Side-chain swaps in a minibinder for the exodeoxyribonuclease 7 small subunit

The starting design is a three-helix minibinder of 75 residues that lies against the helices of its target, the small subunit of bacterial exodeoxyribonuclease 7. All structures and binding effects described here are computed, not measured.

Target sequence: MSKRTFESAMKRLEEIVSALEQGNLTLEQSLKMYEEGVELTKFCSSKLEEAESKIKLLSKNRDAFEVKSTDL

Starting design: PSEPEIIEMYKAANRRFIVTVARLRLLMTSNPDIRRSTIETKERLLREVDKVRTDEQLAAFIHHPRGSIAAIINA

Modelled complex:
Amino acid sequence: MSKRTFESAMKRLEEIVSALEQGNLTLEQSLKMYEEGVELTKFCSSKLEEAESKIKLLSKNRDAFEVKSTDL
Amino acid sequence: PSEPEIIEMYKAANRRFIVTVARLRLLMTSNPDIRRSTIETKERLLREVDKVRTDEQLAAFIHHPRGSIAAIINA
């Protein structure tokens, strides 16, 4: 499995939420999508926490590190 | 990218994330299927979602879902 990125996880999470909102899924399909959605939520939250920590260091010390666009 | 650009990218990503998770949480609190196993599964998953660090924004969404989404998007 290729490495997951914030953008790919967010895109999949949005697809899951949209599919659940449409209501055309079986019960089993819906529960599997809820489980995947929760895992993607945890992944994306972790990535945003990493980015936030780096941004806080930027505001305090401009020379300390680099925030990459791929982290967001 | 410059520091202001990085901050705006973070804000946009965070806003996109919060809105999406708020939608997911709203779906999880809905109980159109009264089967106990479905309710218990959604409750377990909801507890995991509630551990997300944006709980104050999610709590606002629970009380005023459509207005809260608009406020998040426009903030």
């Amino acid at each position: 499995m290729s490495k997951r990125t914030f953008e790919s996880a967010m895109k999949r999470l949005e697809e899951i939420v949209s599919a659940l909102e449409q209501g055309n899924l079986t019960l089993e399909q819906s529960l599997k999508m809820y489980e995947e959605g929760v895992e993607l939520t945890k992944f994306c939250s972790s990535k945003l926490e990493e980015a936030e920590s780096k941004i806080k260091l930027l505001s305090k010390n401009r020379d300390a590190f680099e925030v990459k666009s791929t982290d967001l | 990218p410059s520091e202001p650009e990085i901050i705006e990218m973070y804000k946009a990503a965070n806003r996109r994330f919060i809105v999406t998770v708020a939608r997911l949480r709203l779906l999880m609190t809905s109980n159109p299927d009264i089967r106990r196993s479905t309710i218990e599964t959604k409750e377990r998953l909801l507890r995991e979602v509630d551990k997300v660090r944006t709980d104050e924004q999610l709590a606002a969404f629970i009380h005023h879902p459509r207005g809260s989404i608009a406020a998040i998007i426009n903030a």

Helix 1 of the binder supplies much of the initial interface. Its F17 sits among target M10, T41, C44, S45 and L48, its L24 meets target V17, Y34 and G37, and its R16 and R23 pair with target glutamates. Helix 2 rests along the target from L27 to K42. Each round tests one swap against the reference, the best design so far.

What happens when R16V puts valine in place of an arginine on helix 1? Predicted binding is greatly reduced, and the reference stands. Binder R16 forms salt bridges with target E7 and E14 and lies against M10, whereas the valine variant cannot be placed reliably on the target. A short, branched hydrocarbon offers those glutamates no polar partner and is less comfortable in a helix, either of which may contribute.

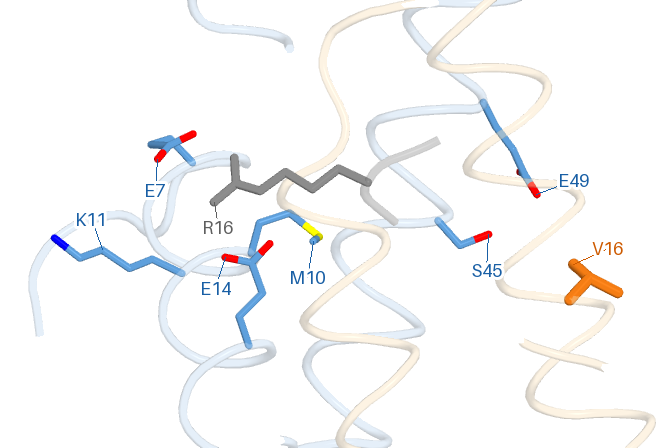
R16V overlaid on the earlier pose, with the old side chain in gray, the new one in orange, and target residues including E7, M10 and E14 in blue. The close-ups each come from a single predicted structure, whose polar contacts are dashed; the text counts only contacts that most of the models share.

How does the design respond to L27A, further along the same helix? The variant is expected to be a stronger binder and becomes the reference. The leucine touches target L20, E21 and Y34, with a backbone hydrogen bond to Y34, while alanine keeps only L20. The binder also shifts: its T20, M28 and L58 pick up target M10, L20 and I55, respectively, and helix 2 gives up contact with target L27 and a salt bridge to E35. The smaller side chain may let the whole binder settle more favorably.

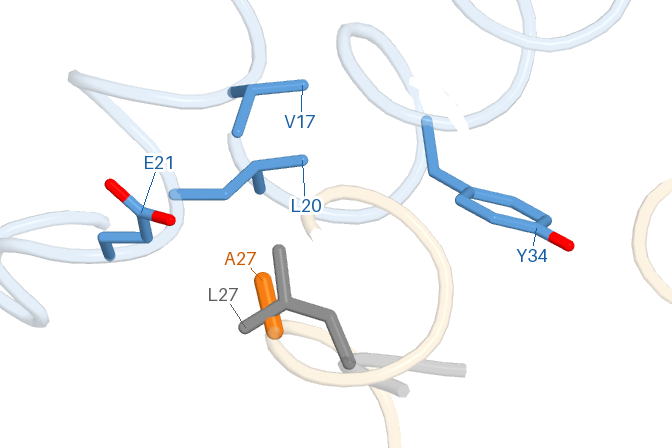
L27A beside target V17, L20, E21 and Y34.

What does a positive charge on helix 3 do in I62K? This swap is predicted to be deleterious and is set aside. Binder I62 rests on target E52, but lysine finds no lasting partner, despite a charge that could complement the glutamate. The pose moves, adding contacts around helix 2 while losing packing against target L20 and I55. Isoleucine's compact, nonpolar shape probably helps keep helix 3 seated.

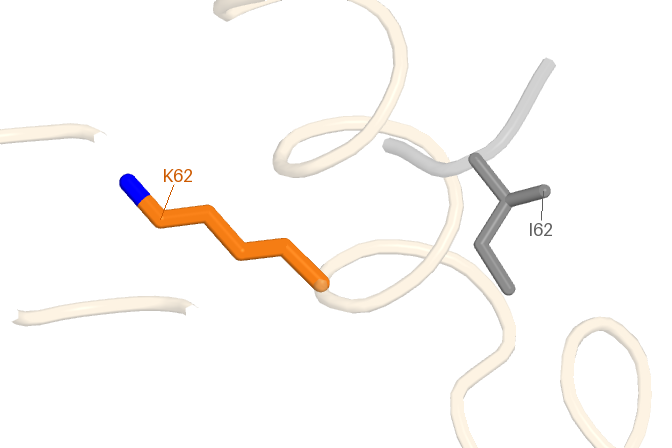
I62K, with the old binder overlaid on the new pose.

Does it matter if R25K trades one basic residue for another? Predicted binding is essentially unchanged, so the arginine stays. Neither side chain holds a contact with the target from this position on helix 1.

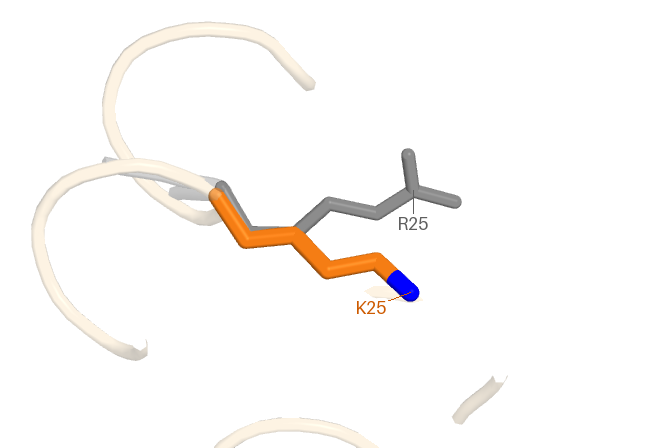
A close view of R25K on the binder.

And if E43D shortens an acidic side chain on helix 2? The swap is predicted to be neutral and is not kept. Neither residue engages the target consistently. Elsewhere, binder R66 gains a salt bridge to target E49, and binder R23 loses a hydrogen bond to target S18.

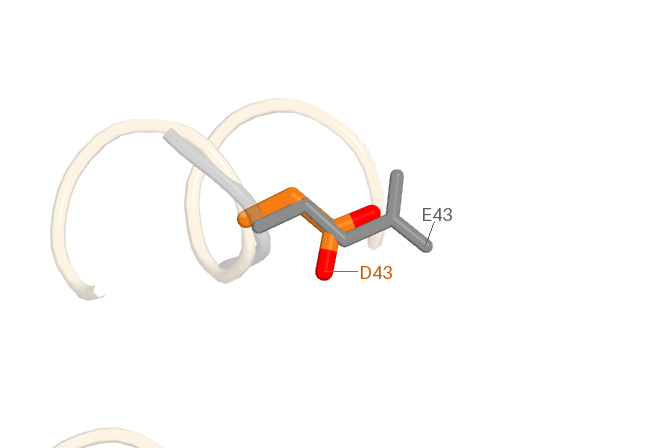
A close view of E43D on the binder.

How does an uncharged polar residue fare in I62N? It gives a poorer predicted binder, and the isoleucine remains. Asparagine loses the contact with target E52, and the binder shifts much as it does with lysine, gaining helix 2 contacts and shedding packing on target L20 and I55. Together, the two rounds suggest that the cost lies in losing the nonpolar side chain more than in adding a charge.

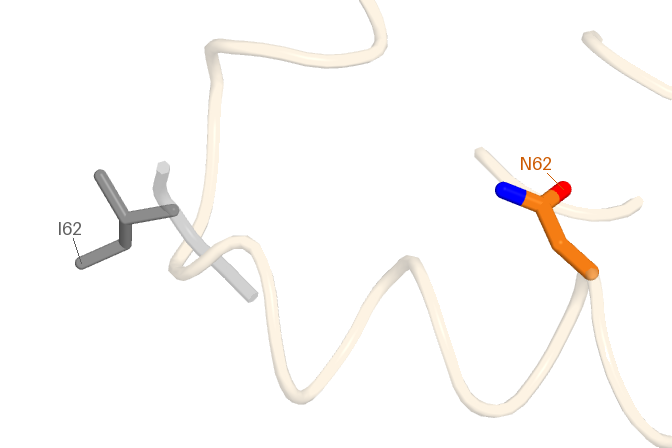
I62N, with the old binder overlaid on the new pose.

What comes of P1F, an aromatic ring at the binder's N terminus? Predicted binding stays about the same, as does the choice of reference. Proline only grazes target V67, and phenylalanine makes no persistent contact. A large nonpolar group probably adds little without a surface to settle on.

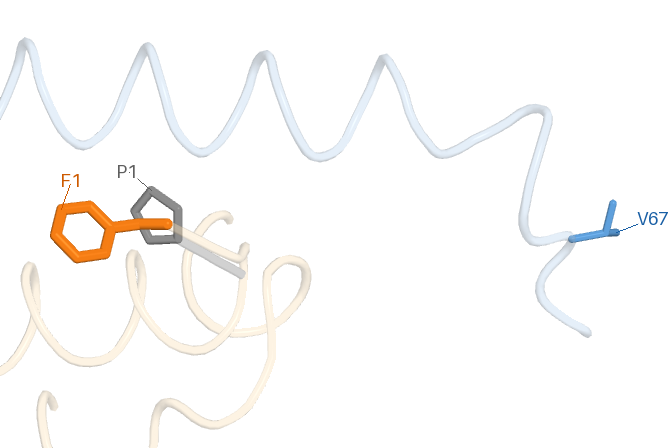
P1F near target V67.

What if M9Q makes a helix 1 position more polar? The change is predicted to be neutral, and methionine is retained. Binder M9 lies against S69 and L72 near the target's C terminus, while glutamine holds neither. Those contacts appear to contribute little.

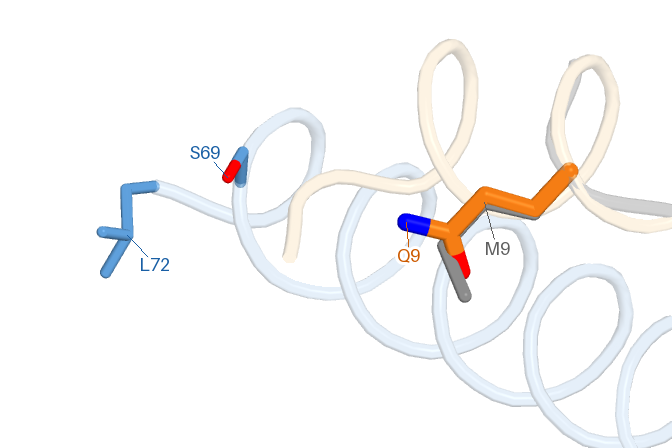
M9Q with target S69 and L72.

How does extra bulk within the interface play out in L24F? It leaves predicted binding about where it was, so the leucine stays. Phenylalanine keeps leucine's contacts with target V17, Y34 and G37 and adds L20 and V38. This hydrophobic patch seems to accept either residue, and touching more of it brings no clear advantage.

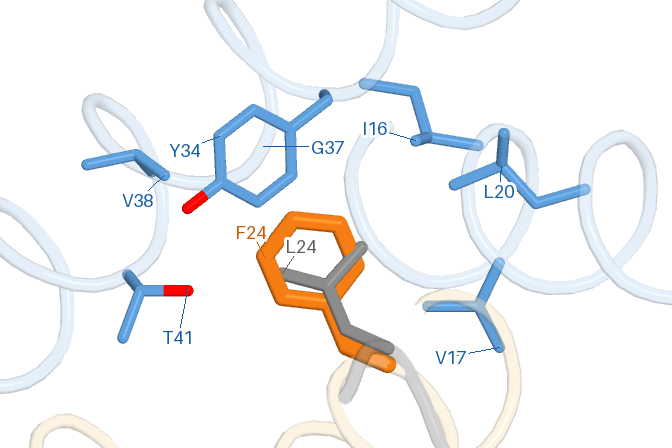
L24F among target V17, L20, Y34, G37 and V38.

What about M9I, which keeps the position nonpolar but branches it? Predicted binding is effectively unchanged, and the swap is dropped. Like glutamine, isoleucine lets go of target S69 and L72, supporting the idea that these contacts are dispensable.

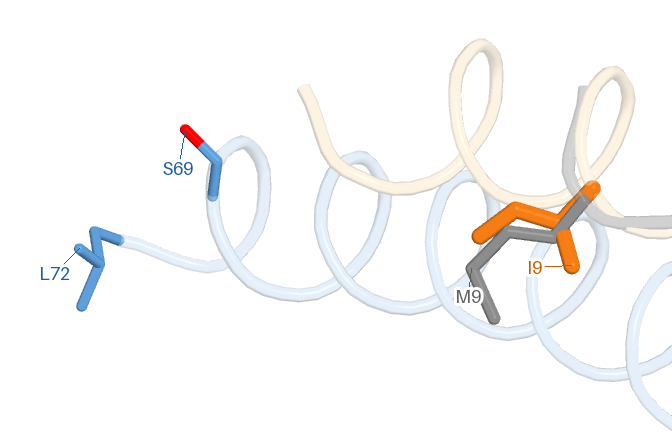
M9I with target S69 and L72.

What follows when A13D puts an acid on helix 1? The result is expected to be a much weaker binder and is not carried forward. Both residues touch target F6, but with aspartate the pose shifts. Despite some new contacts elsewhere, binder L24, M28 and L58 come away from target Y34, L20 and I55, respectively. A likely cause is the cost of drawing a carboxylate out of water and against a nonpolar surface.

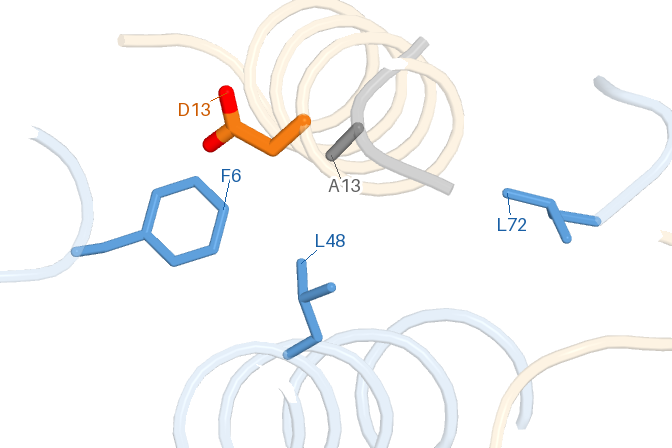
A13D with target F6, L48 and L72.

What is the effect of P65L, within helix 3? Predicted binding is improved, and the swap joins L27A in the reference. Proline has no stable target contact, and leucine merely brushes target L48, so direct packing explains little. Proline tends to disrupt helices, and replacing it may help helix 3 hold its shape. Elsewhere, binder Y10, N14 and A59 gain contacts with target A51, L48 and K56, respectively, while a few others lapse, including binder Y10 against target E52.

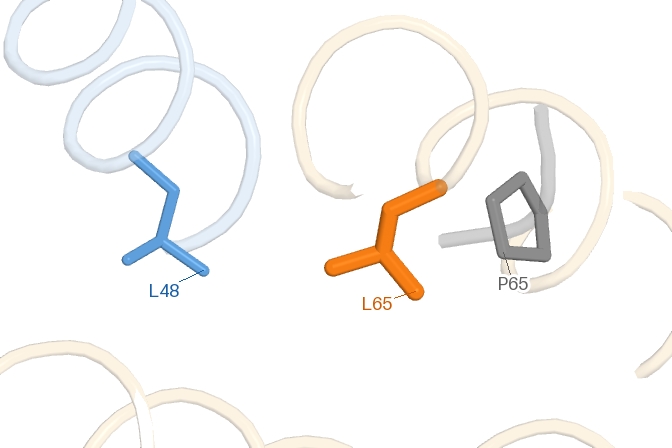
P65L near target L48, with the old binder overlaid on the new pose.

How does a flexible chain compare with an aromatic ring in Y10M? The two are about equal as predicted binders, and tyrosine stays. In the reference, binder Y10 touches target A51, while methionine also reaches E52 and I55. Nearby contacts come and go, with binder I6 regaining target I55 and binder H63 losing its hydrogen bond to target E52. The ring does not seem essential.

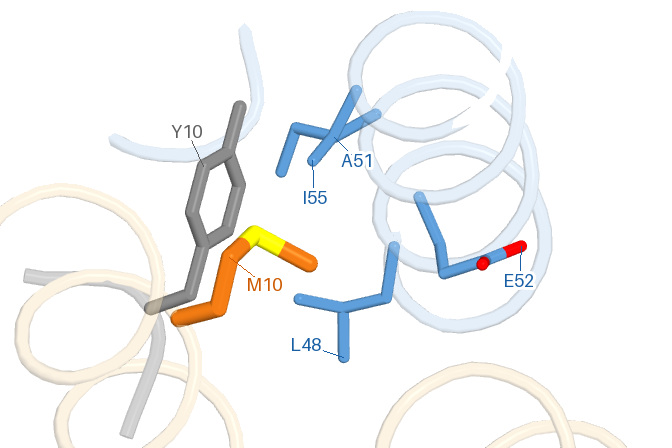
Y10M alongside target L48, A51, E52 and I55.

What happens when D55L replaces an acid on helix 3 with a hydrocarbon? The swap is predicted to be beneficial and enters the reference. Aspartate makes a hydrogen bond to target S59 and a salt bridge to R62, whereas leucine nestles against target I55, L58 and S59. The neighboring binder E56 takes over the pairing with target R62, and binder R66 gains hydrogen bonds to target S45, though binder N14 leaves target L48. The gain plausibly comes from covering a hydrophobic patch while still giving the target's arginine a partner.

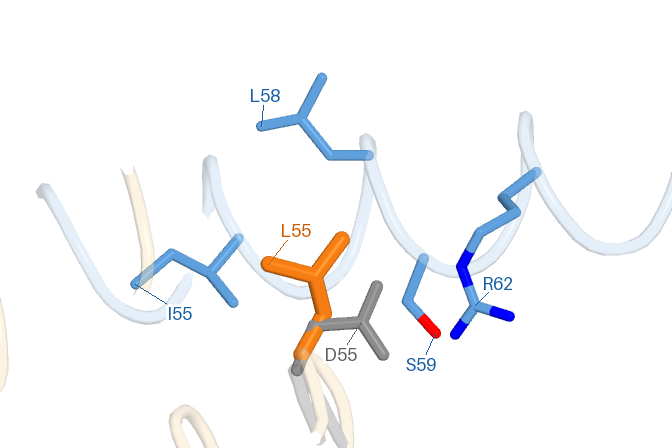
D55L with target I55, L58, S59 and R62.

How does a small amide perform in R16N? Predicted binding is about unchanged, and the reference keeps arginine. Asparagine gives up the salt bridges to target E7 and E14 and the contact with M10, but forms a hydrogen bond to E14. Set beside R16V, this suggests that a polar partner matters more than a positive charge, although the two swaps are made in different references.

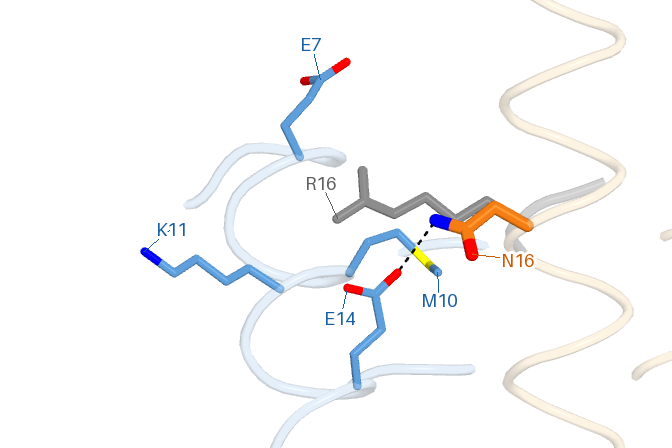
R16N facing target E7, M10, K11 and E14.

What does M9Q do now that P65L and D55L are in place? It is again predicted to be neutral and is left out. This time methionine has no consistent contact, while glutamine touches target S69 and forms a hydrogen bond to it. Gaining a contact with this end of the target seems to matter as little as losing one.

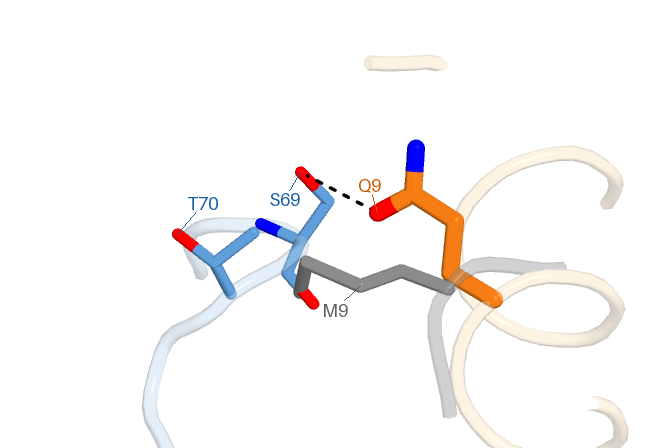
M9Q with target S69 and T70.

The best design overall carries L27A/D55L/P65L. It is a far better predicted binder than the start, and its interface is modelled with confidence.

Final design: PSEPEIIEMYKAANRRFIVTVARLRLAMTSNPDIRRSTIETKERLLREVDKVRTLEQLAAFIHHLRGSIAAIINA

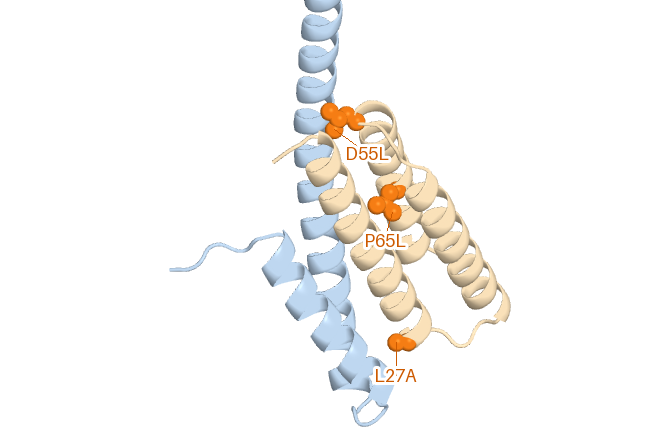
The final complex, with the target in pale blue, the binder in pale orange and the side chains of L27A/D55L/P65L as orange spheres.

The predictions favor a binder that meets this target with helices 1 and 3. On helix 1, F17, T20, V21, L24 and M28 cover a largely nonpolar target surface that includes M10, V17, L20, Y34 and L48. Of those binder positions only 24 is varied here, and it takes leucine or phenylalanine. Alanine is preferred to leucine at binder position 27 and to aspartate at 13. Binder position 16 appears to need a polar group for target E14, with arginine or asparagine serving.

On helix 3, the predictions favor leucine at 55 against target I55 and L58, isoleucine at 62 against target L48 and E52, and leucine over proline at 65. Binder E56, H63 and R66 add polar contacts, though no round tests them, while positions 1, 9, 10, 25 and 43 tolerate the swaps tried. The changes to avoid, as modelled, are an acid at binder position 13, valine at 16, and a polar or charged side chain at 62.